Biochemist: The target is a nucleoside 2-deoxyribosyltransferase like protein from Coleophoma: MATSNFTIITATARAPIIQPSIFLAGAISGSWHKDLTNRLSHLPVTILNPLRTDWEAIGEEDIANPEFRKQTEWEMDMQAAADLVVIYFAPEKQAPVSLLELGVCAASRKGTAKEVVICCPKGYWKRGNVQMVCEQFRIKVTEDLEEFFQVVEERMRLLCEK

The starting nanobody, numbered sequentially along its chain, is: QVQLQESGGGLVQAGGSLRLSCAASEHTPNDDLSGWFRQAPGKEREFVAAIVSEIDFTYYADSVKGRFTISRDNAKRTQYLQMSSLKPEDTAVYYCAAAEEVTTVNSEEGYDYWGQGTQVTVSS

Structural biologist: Both the complexes and the binding outcomes are computed predictions, not measurements.

Biochemist: True or false: the nanobody with S53R in CDR2 and V105I in CDR3 is predicted to outperform the starting design.

Structural biologist: True, and it becomes the baseline. Position 53 only grazes target T53 as either residue. The larger isoleucine keeps valine's contact with target F6, gives up I8 and adds a backbone hydrogen bond to T7. Binder V102 gains backbone pairing with target T10, while binder T103 loses its pairing with I8. That rearrangement may help, but neither substitution can take sole credit.

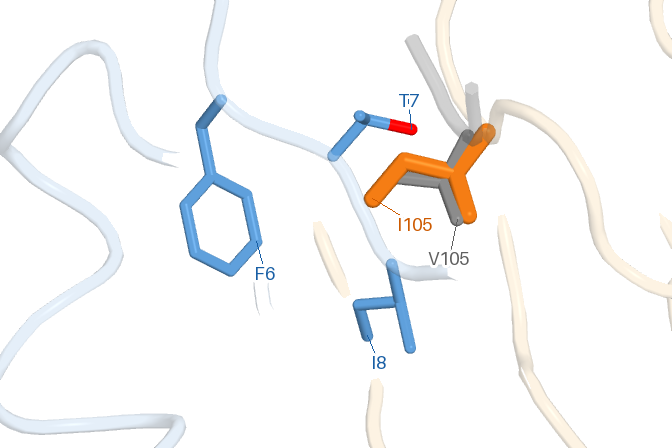
V105I beside target F6, T7 and I8, with the old side chain gray, the new one orange and target residues blue. Each close-up shows one of several predicted models, with close polar atoms joined by dashes; some don't hold up in repeat predictions, and the text doesn't count them.

Biochemist: After I55V and V102L, is the nanobody expected to attach better?

Structural biologist: No, far less well, and no reliable pose emerges. Binder I55 has only light contacts, whereas V102 rests on target I8 and T10 and pairs with the T10 backbone. Leucine favors an extended strand less than valine does, which might matter here, though I55V could also contribute.

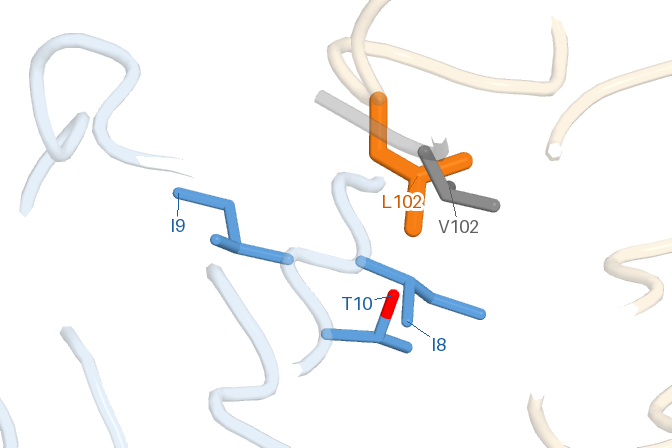
V102L with target I8, I9 and T10.

Biochemist: Is E54V with F57W, both in CDR2, predicted to be beneficial, detrimental or neutral?

Structural biologist: Neutral, so the baseline stays. Valine removes a negative charge near target D54 and touches L51, but sacrifices glutamate's hydrogen bonds to target T53. Tryptophan keeps phenylalanine's contacts with target F6, I8, T37, N38 and S41, reaches K34 and hydrogen-bonds to N38. Binder Y59, however, loses its contacts with F6 and S41. Gains and losses may cancel.

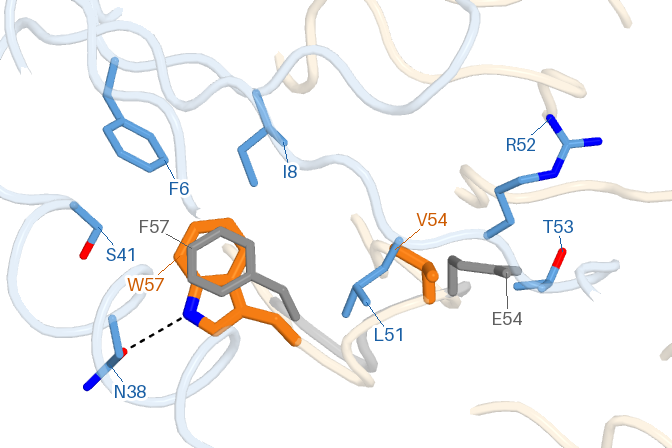
F57W and E54V among target F6, I8, N38, S41, L51, R52 and T53.

Biochemist: Does D56Q with F57H gain or lose predicted affinity?

Structural biologist: It loses a great deal, and the placement becomes uncertain. Neutral glutamine cannot reproduce the salt bridge from binder D56 to target K34. Histidine puts a smaller, more polar ring where phenylalanine covers target F6, I8 and the neighboring helix. Either change could be responsible.

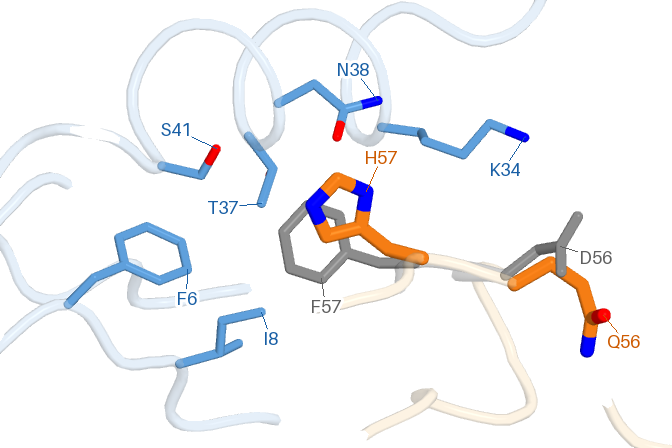
F57H and D56Q, laid onto the earlier pose, with target F6, I8, K34, T37, N38 and S41.

Biochemist: True or false: N30I in CDR1 with Y59E in CDR2 would beat the baseline in the predictions.

Structural biologist: False, it falls far behind, with no dependable pose. Binder N30 only brushes target D54, while Y59 lies against F6 and S41. Replacing that ring with a charge next to hydrophobic F6 seems the likelier cause, although this round cannot separate the two.

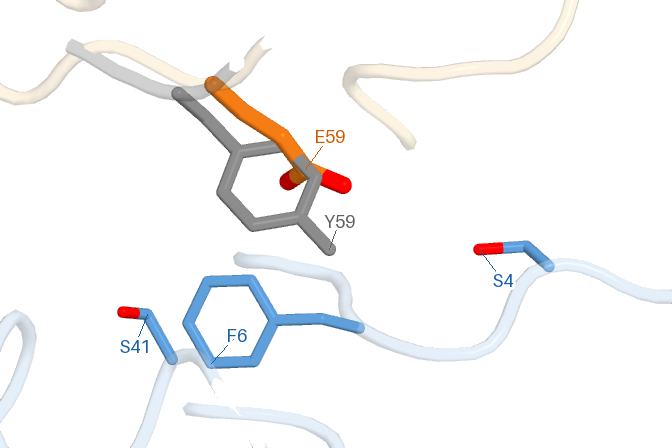
Y59E near target S4, F6 and S41.

Biochemist: Does the modeled attachment improve with F57L and N106M?

Structural biologist: No, it is much poorer, and no convincing complex forms. Leucine is hydrophobic but lacks the flat face that binder F57 lays across target F6, I8 and the helix. Methionine lacks the amide that binder N106 offers for hydrogen bonding to the target backbone at S4 and F6.

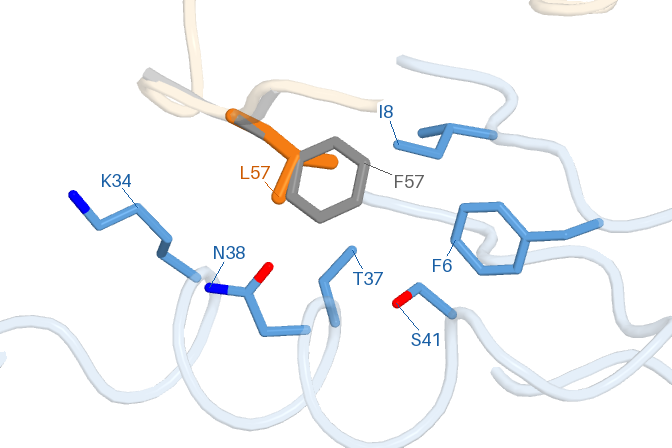
F57L, superimposed on the earlier pose, with target F6, I8, K34, T37, N38 and S41.

Biochemist: Which label do the predictions give D32G with T103Q: beneficial, detrimental or neutral?

Structural biologist: Strongly detrimental. Binder position 32 loses its faint contact with target T10. Q103 still touches target A15 and adds backbone pairing with I8, but the V102 bond to target T10 and the I105 bond to target T7 disappear. CDR3 may be less well aligned, and glycine may also loosen CDR1.

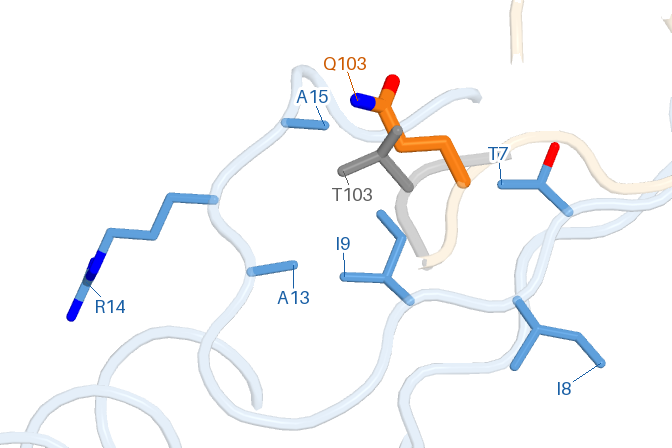
T103Q alongside target T7, I8, I9, A13, R14 and A15.

Biochemist: Does F57L alone gain or lose computed affinity?

Structural biologist: It loses heavily, again without a trustworthy pose. So this substitution is enough for a large drop, and the effect of N106M remains unknown. Hydrophobicity alone apparently cannot replace a broad ring spanning target F6, I8, T37, N38 and S41.

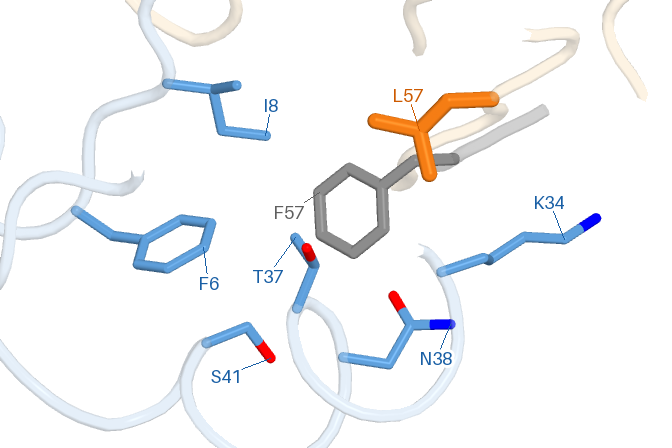
F57L amid target F6, I8, K34, T37, N38 and S41.

Biochemist: True or false: E54Q with E101D is expected to bind better than the baseline.

Structural biologist: False, it is expected to bind worse. Glutamine removes the like charge near target D54 and hydrogen-bonds to the backbone of A11 and T53. The shorter D101 still touches target A13. Yet binder V102, I105 and N106 lose hydrogen bonds to target T10, T7 and F6, respectively, which may outweigh the new contacts.

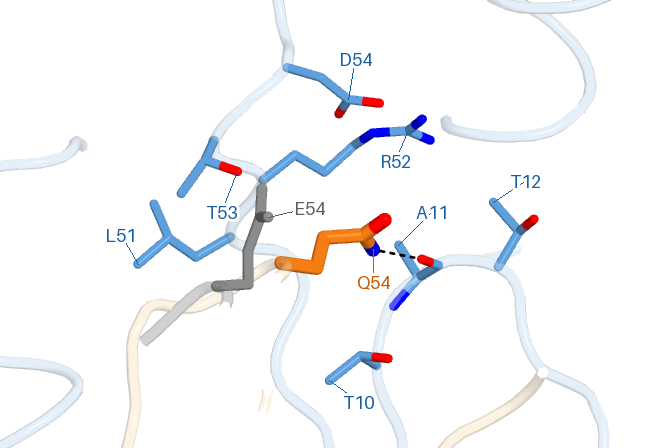
E54Q with target T10, A11, T12, L51, R52, T53 and D54.

Biochemist: With only F57H, is the nanobody predicted to hold on better?

Structural biologist: No, far less well, and its position on the target is unresolved. Histidine does this even with the D56 salt-bridge partner left in the binder. Since tryptophan is tolerated alongside E54V, I infer that the patch around target F6 and I8 needs a large, hydrophobic ring.

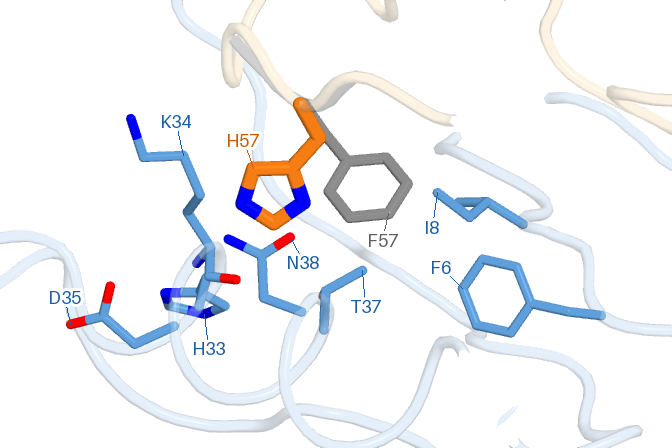
F57H, overlaid on the earlier pose, with target F6, I8, H33, K34, D35, T37 and N38.

Biochemist: Is the predicted effect of E54S beneficial, detrimental or neutral?

Structural biologist: Beneficial, and this is the new baseline. Serine gives up glutamate's hydrogen bonds to target T53, but forms one to N49 and nestles against L51 and R52. Binder I55 also settles against target T37 and N49. The charge near target D54 is gone, but valine and glutamine remove it too, in paired substitutions that bring no gain. Serine's small size and hydroxyl may be what suits this spot.

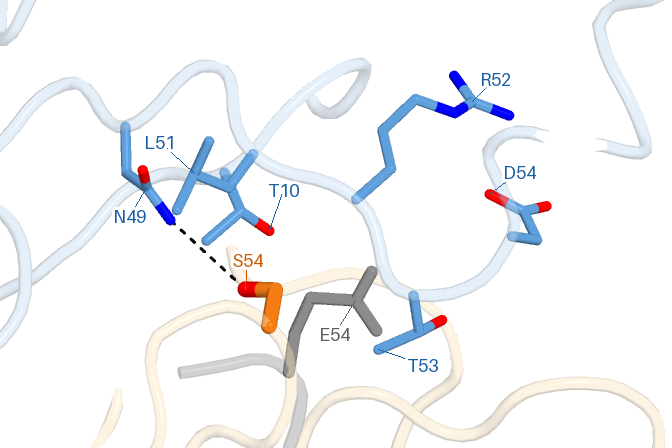
E54S with target T10, N49, L51, R52, T53 and D54.

Biochemist: Does modeled affinity rise or fall with Y59T and T103E?

Structural biologist: It falls sharply. Threonine trades tyrosine's packing on target F6 and S41 for a hydrogen bond to N38. E103 keeps the contact with target A15 and pairs with the I8 backbone. The pose shifts, and binder D32 and R53 lose touch with target T53. The missing ring, the added charge or both could be the cause.

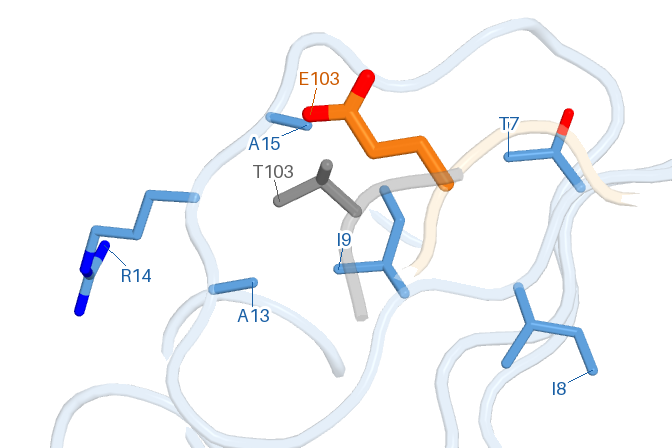
T103E next to target T7, I8, I9, A13, R14 and A15.

Biochemist: True or false: V102Y with I105W is predicted to outdo the baseline.

Structural biologist: False, it does far worse, with no credible binding arrangement. Binder V102 and I105 fit against target F6, I8 and T10 while their backbones hydrogen-bond to the target. Bulky rings may hold the chains too far apart for those bonds, though I cannot say which ring matters more.

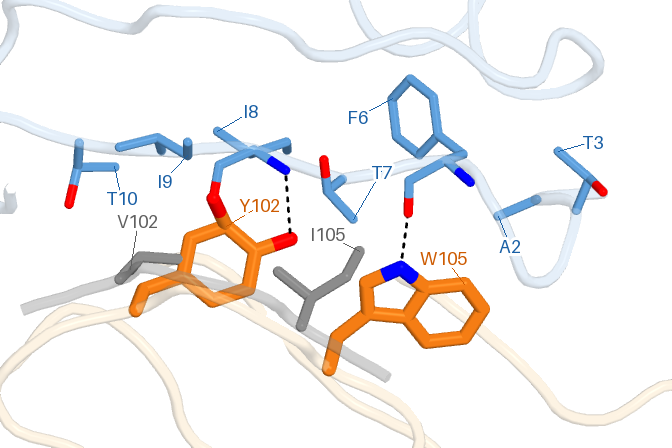
V102Y and I105W with target A2, T3, F6, T7, I8, I9 and T10.

Biochemist: After D31I and T104I, is attachment expected to be better?

Structural biologist: Yes, and both enter the baseline. Binder position 31 has no stable target contact before or after. Position 104 exchanges a hydrogen bond to target T7 for glancing contacts with T7 and I8. Elsewhere, the binder T103 backbone bonds to T7, V52 meets target I8 and I55 meets target H33, while some other contacts go. The two side chains' own contacts do not explain the gain, so it may be indirect.

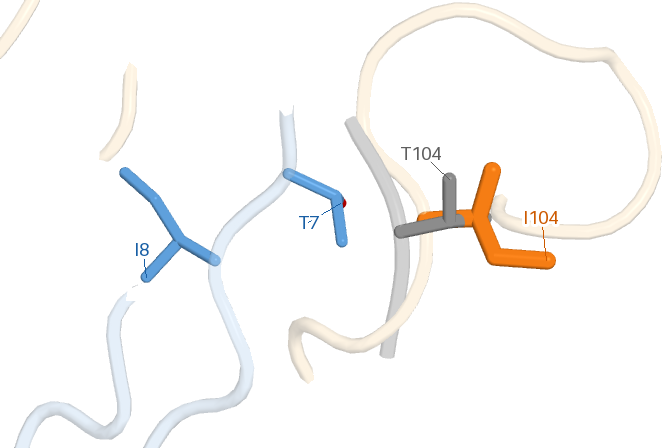
T104I beside target T7 and I8.

Biochemist: How do the predictions class Y59T with T103I: beneficial, detrimental or neutral?

Structural biologist: Detrimental by a wide margin. T59 leaves target F6 and scarcely reaches S41. I103 keeps target A15 but switches its backbone bond from T7 to I8. Both Y59T variants fare poorly, which suggests the ring matters, but each also replaces T103, so the cause stays open.

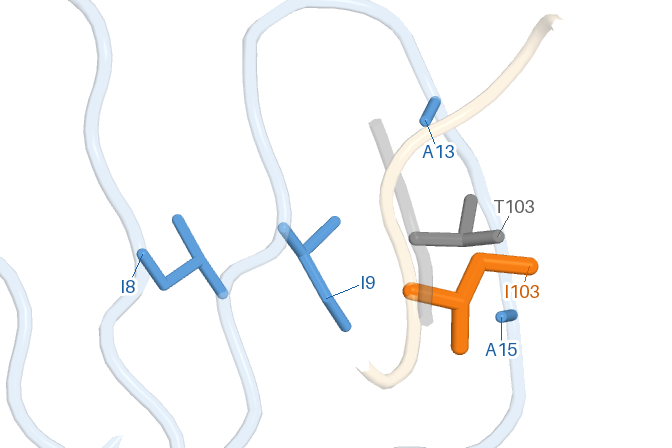
T103I with target I8, I9, A13 and A15.

Biochemist: Which design is best overall?

Structural biologist: The one carrying D31I, S53R, E54S, T104I and V105I, which is predicted to bind far better than the start, with a confidently modeled interface: QVQLQESGGGLVQAGGSLRLSCAASEHTPNIDLSGWFRQAPGKEREFVAAIVRSIDFTYYADSVKGRFTISRDNAKRTQYLQMSSLKPEDTAVYYCAAAEEVTIINSEEGYDYWGQGTQVTVSS

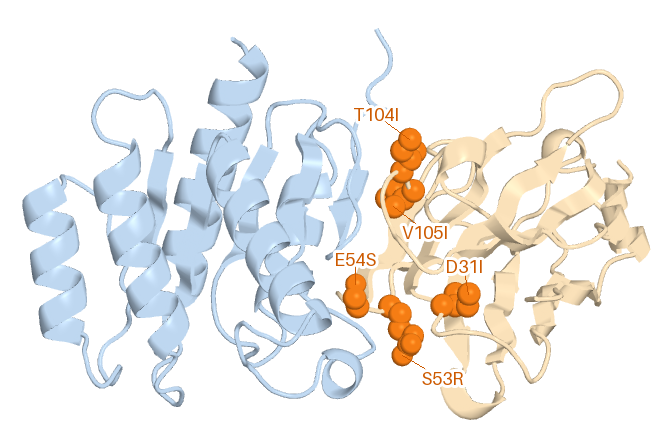
The final complex, with the target pale blue, the binder pale orange and side chains that differ from the start as orange spheres.

Biochemist: What does this target want from a binder?

Structural biologist: The predictions favor a large hydrophobic ring at binder position 57, covering target F6, I8 and the helix from T37 to S41, and a small, polar serine at 54, bonding to target N49. They also appear to favor tyrosine at 59 against target F6 and S41, and aspartate at 56 opposite target K34, though those are only changed in pairs.

In CDR3, the favored designs have beta-branched V102, T103 and I105, with backbone hydrogen bonds to target T7 and T10, and N106 bonding to the target S4 backbone. The clearest things to avoid are leucine or histidine at 57 and a return to glutamate at 54. Paired substitutions also caution against removing the ring at 59, replacing T103 or putting bulky rings at 102 and 105.